Designing an antibody Fv against an archaeal Roadblock/LAMTOR2 domain-containing protein

Target sequence: MQFGSDLGITNDDIEKISPQITFITSNADIEAIALVSQEGYQIAFSALPQYQVDGDQFCGLASALLMTGRSTIQTLFQEDLSEIIVRAQDGYIVITNAGRLVIVCAGTEIDTLMKTVKVTRIAAKNLFKIFEGR

Starting Fv, numbered sequentially along each chain: VH: EVQLVESGGGLVQPGGSLRLSCAASGFDISFYDIHWVRQAPGKGLEWVARIITQLDETNYADSVKGRFTISADTSKNTAYLQMNSLRAEDTAVYYCARLDATDLPGGFDYWGQGTLVTVSS VL: DIQMTQSPSSLSASVGDRVTITCRASQDISSYLAWYQQKPGKAPKLLIYSASTLQSGVPSRFSGSGSGTDFTLTISSLQPEDFATYYCQQNYSTSATFGQGTKVEIK

The predicted pose of the binder on its target:
């Protein structure tokens, strides 16, 4: 997984982030994962080789959802966005606020959605702790 | 430097018990799947068990299910394989390995040196 | 458990030969396939993960291909240090089953 260099992500940051990505990908049945900035810019992307979407398209779609979802929650509740779940009959996307960054996961087996949510929430909590005070 | 070191192998009689240790350094085992893989003398690799401590989840090969228990102590950064009701066919070198899947999907990027378990009367 | 079948079980080759090893899964495993090299008395070494992605530090003469059920490891020009046993391994399911191995020997 390549990390974008123009968003202030250092090599030390990557060493702390990479174990959380491994935790998600090892324990969630997903086709793609991305990390985006709070502004929606792509930091990192990985997908199964057969998954037919590129990182720019994936992150662009996720960014649009993120911006709308954050605005909605701030307008209605004056709170930070926690997560967005969009599900179809045979697919889903989970967007989870992890503080320094936002985690985006996509899967095609709807029965796996709740485990993906659980695993992503654990990783987000860990990342909040890792980057606290920064 | 990432490192895994197995210990606790030895000679044991059939029906006996043994506990293997996998001491990790250079990374935190709580964020990785830890696997045990064994290799009987002159034979191929056989997957045995896995643990992921963040989810408190374990999985076992059918050949060892009910007899072996994988566990971990994250405060000691160490995984364990408790082997009970040992049989001659359990004779093998036992490796521990970590799964790295930063890129989907991953592989076992670090392995220990192995520890020999011999089950013989 | 997902069964992994390698072919051939052994082969003899000369330095400079192109070597091809195949691995077949008992069900579709997408690209959840890794290849390992093992020399006598040593732990296995990861060569390829995600069916086709070369592990850091592995020479470019190694390559992997395939998806679904049929996978191939290729060594484009065999070197003296490549005489070893090779294993495929799936990590699609919670079990991480291995193929039976392919021994590559000097001719």
């Amino acid at each position: 997984m390549q990390f974008g260099s123009d968003l202030g992500i250092t090599n030390d940051d990557i060493e702390k982030i990479s174990p959380q990505i491994t935790f998600i990908t090892s324990n969630a049945d997903i086709e793609a994962i991305a990390l985006v900035s709070q502004e929606g810019y792509q930091i990192a992307f990985s997908a199964l080789p057969q998954y037919q979407v590129d990182g720019d398209q994936f992150c662009g779609l996720a960014s649009a959802l993120l911006m709308t979802g954050r605005s909605t929650i701030q307008t209605l509740f004056q709170e930070d966005l926690s997560e967005i779940i969009v599900r179809a009959q045979d697919g889903y996307i989970v967007i989870t606020n992890a503080g320094r960054l936002v985690i985006v996961c996509a899967g095609t087996e709807i029965d796996t959605l709740m485990k993906t949510v659980k695993v992503t929430r654990i990783a987000a909590k860990n990342l909040f702790k890792i980057f606290e005070g920064r | 430097e990432v490192q895994l070191v197995e210990s606790g192998g030895g000679l044991v009689q059939p029906g006996g018990s043994l506990r293997l240790s996998c001491a990790a350094s250079g990374f935190d085992i709580s964020f990785y799947d830890i696997h045990w893989v064994r290799q009987a003398p002159g034979k191929g690799l056989e997957w045995v068990a896995r643990i992921i401590t963040q989810l408190d989840e374990t999985n076992y090969a059918d050949s060892v299910k009910g007899r072996f228990t994988i566990s971990a102590d994250t405060s000691k950064n160490t995984a364990y394989l408790q082997m009970n009701s040992l049989r001659a066919e359990d004779t093998a070198v036992y490796y521990c390995a970590r799964l790295d899947a930063t890129d989907l999907p991953g592989g076992f990027d670090y392995w220990g040196q192995g520890t020999l378990v011999t089950v013989s009367s | 458990d997902i069964q992994m079948t390698q072919s051939p079980s052994s082969l003899s080759a000369s330095v400079g030969d192109r070597v091809t090893i195949t691995c077949r899964a008992s069900q579709d495993i997408s690209s959840y396939l890794a290849w390992y090299q093992q020399k006598p008395g040593k732990a296995p070494k990861l060569l390829i993960y995600s069916a086709s992605t070369l592990q850091s530090g592995v020479p470019s003469r190694f390559s992997g291909s395939g998806s679904g059920t049929d996978f191939t490891l290729t060594i484009s020009s065999l070197q003296p240090e490549d005489f070893a046993t090779y294993y495929c391994q799936q990590n699609y399911s919670t079990s991480a089953t291995f193929g039976q191995g392919t021994k590559v020997e000097i001719k």

All structures and binding effects here are computed by a model rather than measured.

1. Problem: VH I52 rests on target N27, VH L99 grazes target T22 and S26, VH D100 hydrogen-bonds to T22, and VH L104 meets target T25, I30, A32, S46 and A47. Do VH I52V, L99V, D100N and L104F together leave binding unchanged? Solution: No, predicted binding goes up, and this candidate becomes the parent sequence. VH F104 additionally reaches target E31, I33 and L48, while VH V52 adds target F23. VH V99 still only grazes, and the hydrogen bonds from VH 100 and 104 disappear. The ring may fill its site better, but no mutation can be credited alone.

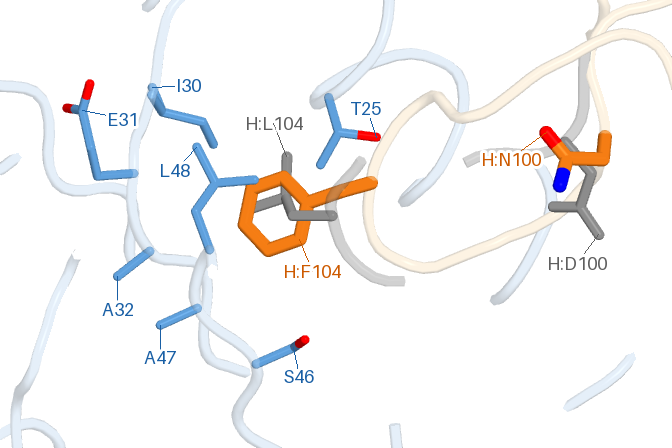
VH L104F and D100N with target T25, I30–A32 and S46–L48, showing old side chains in gray, new ones in orange and the target in blue. Dashes in these pictures mark polar contacts in a single prediction; only those that persist from model to model count as bonds in the text.

2. Problem: VH D33 hydrogen-bonds to target N27. Is VH D33H affinity-enhancing, affinity-reducing or affinity-neutral? Solution: Strongly affinity-reducing, by prediction, so the parent sequence stands. Histidine bonds to target N27 and the S26 backbone, but VH R50 and V52 lose their contacts with N27, and VH L55 leaves target K118. The ring probably crowds its neighbours.

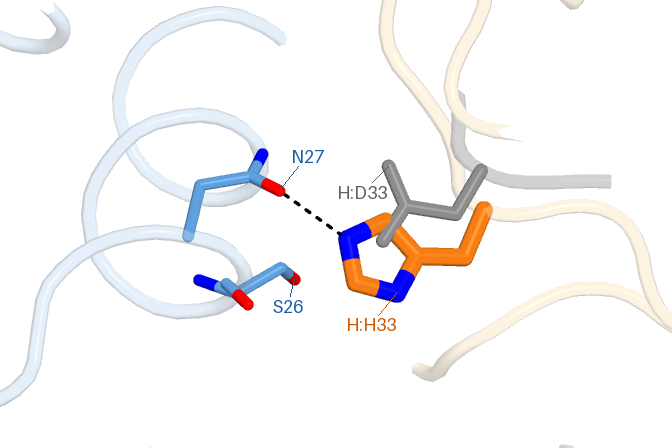
VH D33H with target S26 and N27.

3. Problem: VH Y32 lies against target P19. Would a VH Y32E candidate lose grip on the target? Solution: Yes, its modelled grip loosens, and tyrosine stays. Glutamate hardly reaches P19, while VH Q54 trades contact with target I122 for a hydrogen bond to target Q20. A charged group likely covers proline less well than an aromatic ring.

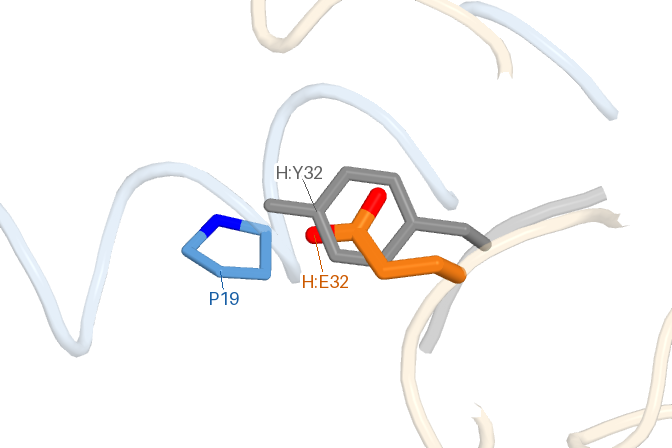
VH Y32E with target P19.

4. Problem: VH P105 sits against target T25 and S26. Does VH P105N impair binding? Solution: Yes, predicted binding is impaired, and the mutation is dropped. Asparagine finds no lasting contact. Proline may supply both a compact packing surface and stiffness in CDR-H3.

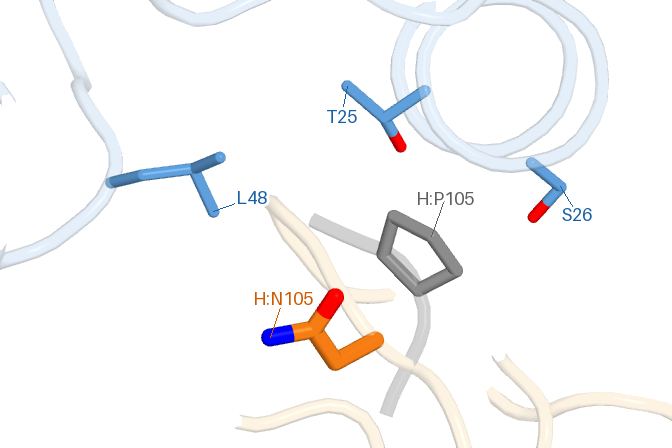
VH P105N with target T25, S26 and L48.

5. Problem: VH D33 offers target N27 a charged hydrogen-bond partner. Is VH D33N predicted to improve on the parent sequence? Solution: Yes, an improvement, and it is carried forward. Asparagine keeps the bond, and VH F31 gains contact with target Q20. Since size hardly changes, the benefit may come from a neutral amide being easier to bury than a carboxylate.

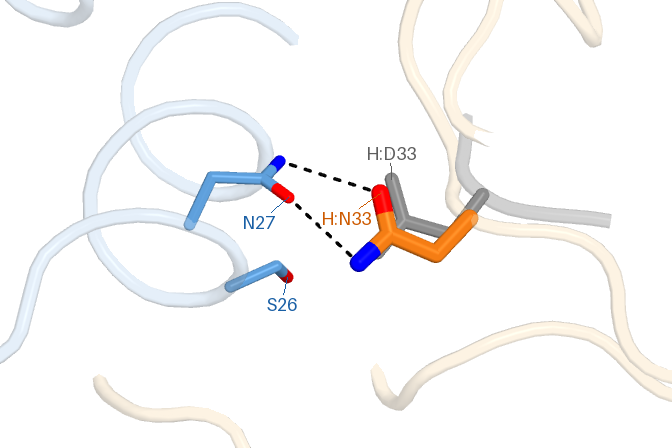
VH D33N with target S26 and N27.

6. Problem: VH Y32 now leans on target T22. Is binding better after VH Y32T, or not? Solution: It is predicted to be far worse, so tyrosine remains. Threonine makes no consistent contact and is probably too short to reach the target helix. As with glutamate, removing the broad ring appears costly.

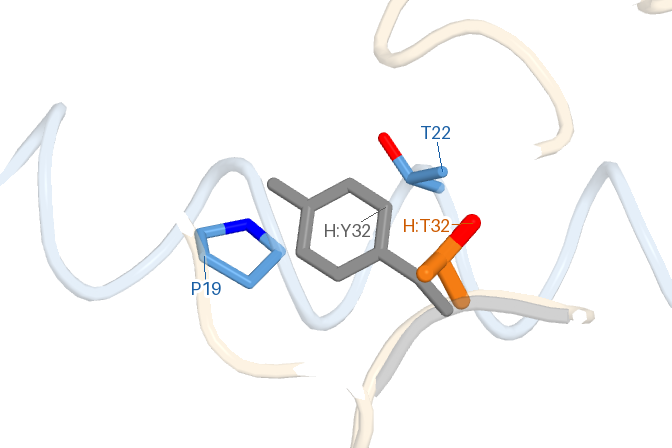
VH Y32T with target P19 and T22.

7. Problem: VH F31 covers target P19 and Q20. Does VH F31Q leave binding unchanged? Solution: No, computed binding goes down, and the candidate is set aside. Glutamine retains only P19, and VH Q54 loses target I122. This helical surface seems to prefer a flat aromatic face to a flexible polar chain.

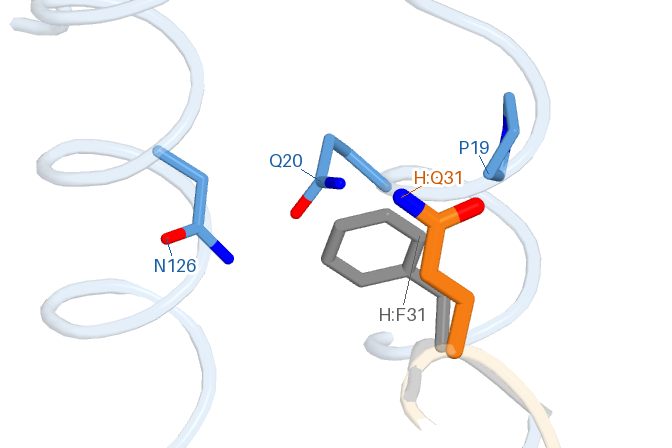
VH F31Q with target P19, Q20 and N126.

8. Problem: VH F104 nestles among target T25, I30–I33 and S46–L48. Does VH F104E count as affinity-enhancing, affinity-reducing or affinity-neutral? Solution: It is predicted to be severely affinity-reducing, and phenylalanine is kept. The model cannot place this candidate reliably, so its contacts are unknown. Burying a negative charge among largely nonpolar side chains is a plausible cause.

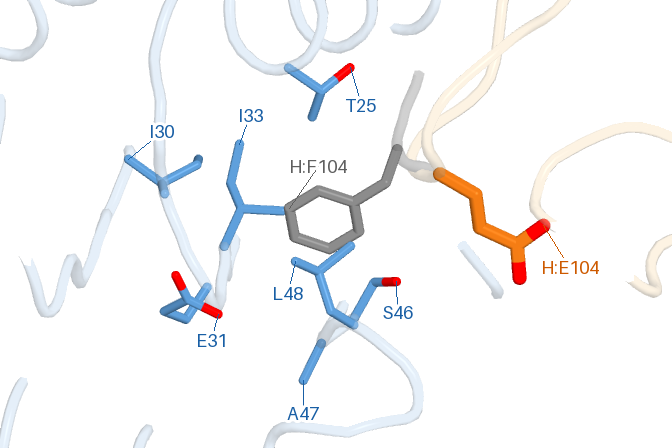
VH F104E with target T25, I30, E31, I33 and S46–L48.

9. Problem: VH N33 hydrogen-bonds to target N27. If VH N33Q were made, would the Fv lose grip? Solution: Yes, its grip is expected to loosen, so asparagine stays. Glutamine bonds to target N27 and the S26 backbone, but VH P105 loses S26, and VL Y32 loses a hydrogen bond to the backbone of target I30. As with histidine, extra bulk seems to disturb more than it adds.

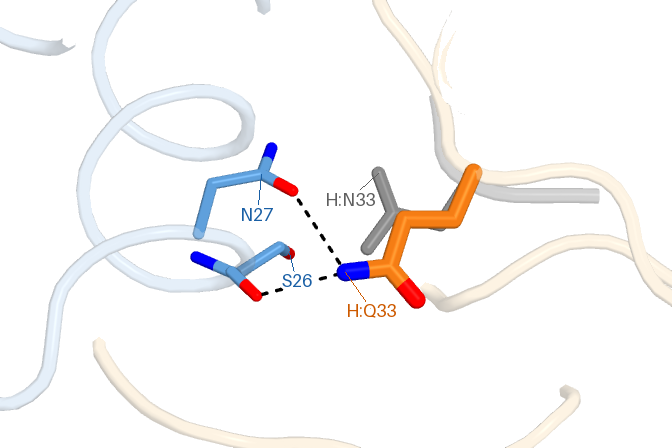
VH N33Q with target S26 and N27.

10. Problem: VL S31 hydrogen-bonds to target Q50. Does VL S31L impair binding? Solution: No, predicted binding is left about intact, though the mutation is not adopted. Leucine lies against target P49 and Q50, while VL Y32 loses its bond to target I30. The new packing may roughly offset the lost hydrogen bonds.

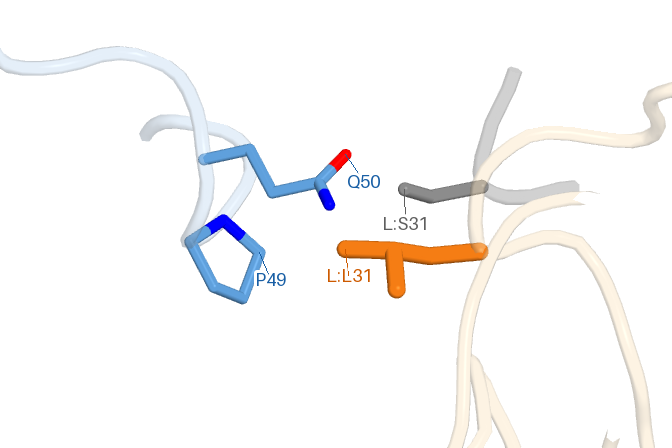
VL S31L with target P49 and Q50.

11. Problem: VH D103 touches target M1 and S46, hydrogen-bonding to S46 and the M1 backbone. Is VH D103V predicted to be an improvement? Solution: No, a large step backward, and it is discarded. Valine touches both residues without either bond. VH P105 also leaves target T25 and S26, although VL Y32 gains a bond to target D29. Aspartate's polar contacts probably help position CDR-H3.

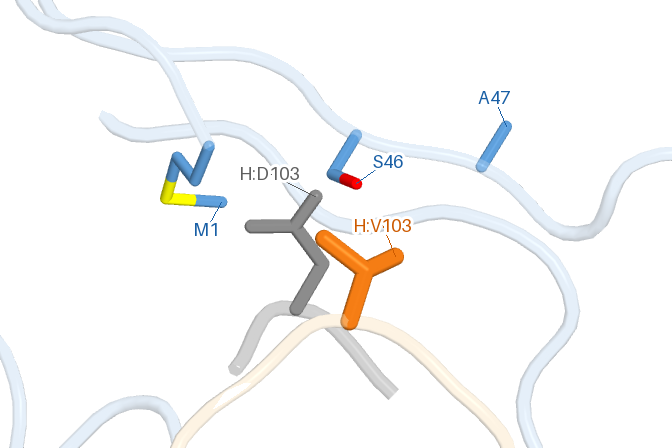
VH D103V with target M1, S46 and A47.

12. Problem: VH V52 meets target N27, VH N100 skims target T22, VH D103 bonds to target M1 and S46, and VL S31 bonds to target Q50. Is binding better after VH V52I, N100V and D103L with VL S31K? Solution: No, it is modelled as much worse, and none is retained. No dependable binding arrangement emerges. Losing VH D103 is a reasonable suspect given the valine result, but the effects cannot be separated.

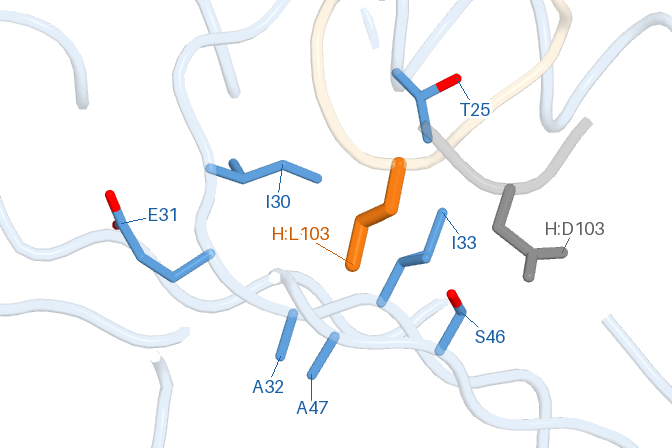
VH D103L, laid onto the parent sequence's pose, with target T25, I30–I33, S46 and A47.

13. Problem: VH N33 bonds to target N27, VH N100 brushes target T22, VH D103 bonds to target M1 and S46, and VH P105 abuts target T25 and S26. Do VH N33T, N100E, D103A and P105Q leave binding unchanged? Solution: No, predicted binding falls steeply, and the parent sequence holds. The complex is too uncertain to read contacts from. Replacing hydrogen-bonding residues and the loop's proline together may remove several supports at once.

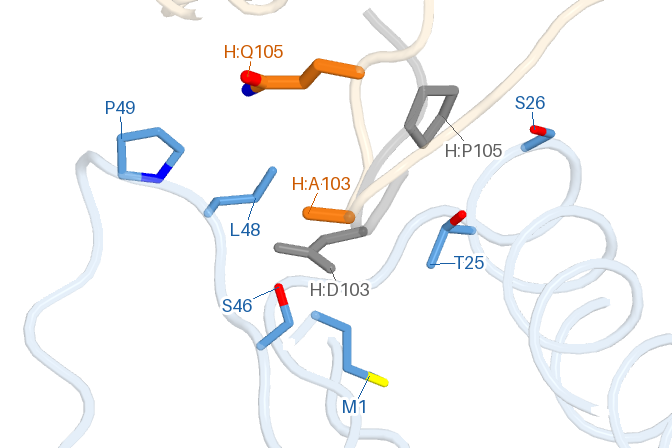
VH D103A and P105Q with target M1, T25, S26, S46, L48 and P49.

14. Problem: VH R50 only just reaches target N27. Is VH R50N affinity-enhancing, affinity-reducing or affinity-neutral? Solution: Sharply affinity-reducing in the prediction, so arginine remains. Asparagine has no stable target contact, but so small a loss does not explain so large an effect. Arginine might support neighbouring binder residues.

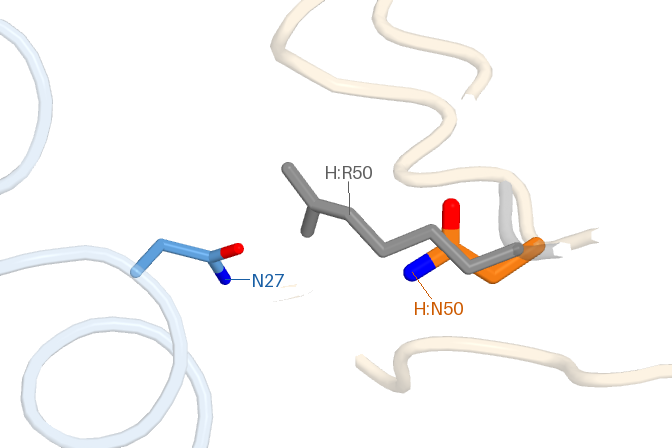
VH R50N with target N27.

15. Problem: VL S31 still has target Q50 as its hydrogen-bond partner. Would VL S31Y cost the Fv some grip? Solution: No, its computed grip stays about the same, and serine is retained. Tyrosine rests against Q50 instead of bonding, and VL Y32 again loses its bond to target I30. Together with leucine, this suggests a tolerant position.

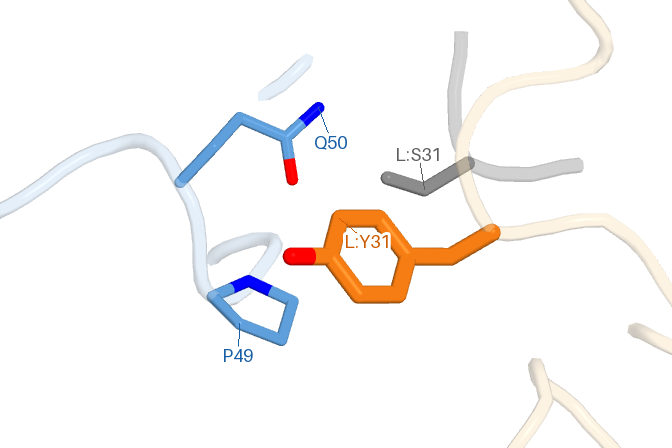
VL S31Y with target P49 and Q50.

16. Problem: VH F31 lies over target P19 and Q20. Does VH F31W impair binding? Solution: No, it improves predicted binding and is kept. Tryptophan preserves both contacts and adds target F23, I122 and N126. VH Y32 gains target P19 and VH P105 gains target L48, although VH Q54 loses its bond to N126, and VH D103 loses its bond to target S46 and its packing against target M1. The larger ring probably compensates by bridging two target helices.

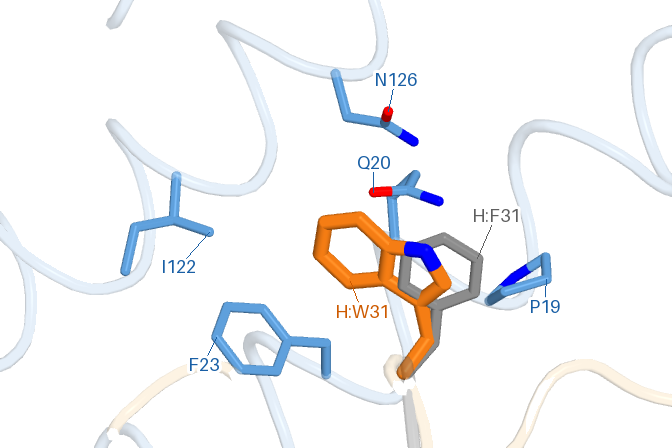
VH F31W with target P19, Q20, F23, I122 and N126.

The best design is candidate 16, which carries VH F31W, D33N, I52V, L99V, D100N and L104F. It has a confidently modelled interface and is predicted to bind far better than the starting Fv.

Final sequence: VH: EVQLVESGGGLVQPGGSLRLSCAASGFDISWYNIHWVRQAPGKGLEWVARIVTQLDETNYADSVKGRFTISADTSKNTAYLQMNSLRAEDTAVYYCARVNATDFPGGFDYWGQGTLVTVSS VL: DIQMTQSPSSLSASVGDRVTITCRASQDISSYLAWYQQKPGKAPKLLIYSASTLQSGVPSRFSGSGSGTDFTLTISSLQPEDFATYYCQQNYSTSATFGQGTKVEIK

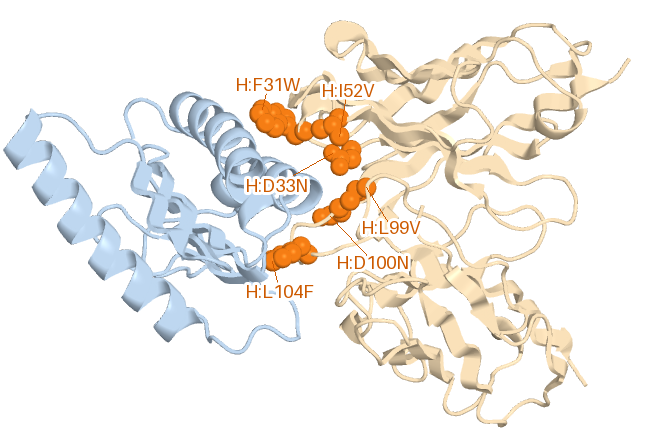
The final complex, with the target in pale blue, the binder in pale orange and the mutated side chains as orange spheres.

The predictions favor aromatic anchors against this target: tryptophan at VH 31 spanning the helices bearing target P19 and I122, tyrosine at VH 32 over target P19 and T22, and phenylalanine at VH 104 among target T25, I30–I33 and S46–L48, though its advantage over leucine is never tested alone. They also favor compact polar partners, namely neutral asparagine at VH 33 for target N27 and aspartate at VH 103 for the backbone of target M1, along with keeping VH R50 and P105. VH L55 against target F23, N27, K118 and V119, and the salt bridge from VH E57 to target K115, also form part of the interface but go untested. VL 31 accepts larger uncharged residues without gain. The changes to avoid are giving up the aromatic rings, adding bulk at VH 33, making VH 103 nonpolar and putting a negative charge at VH 104.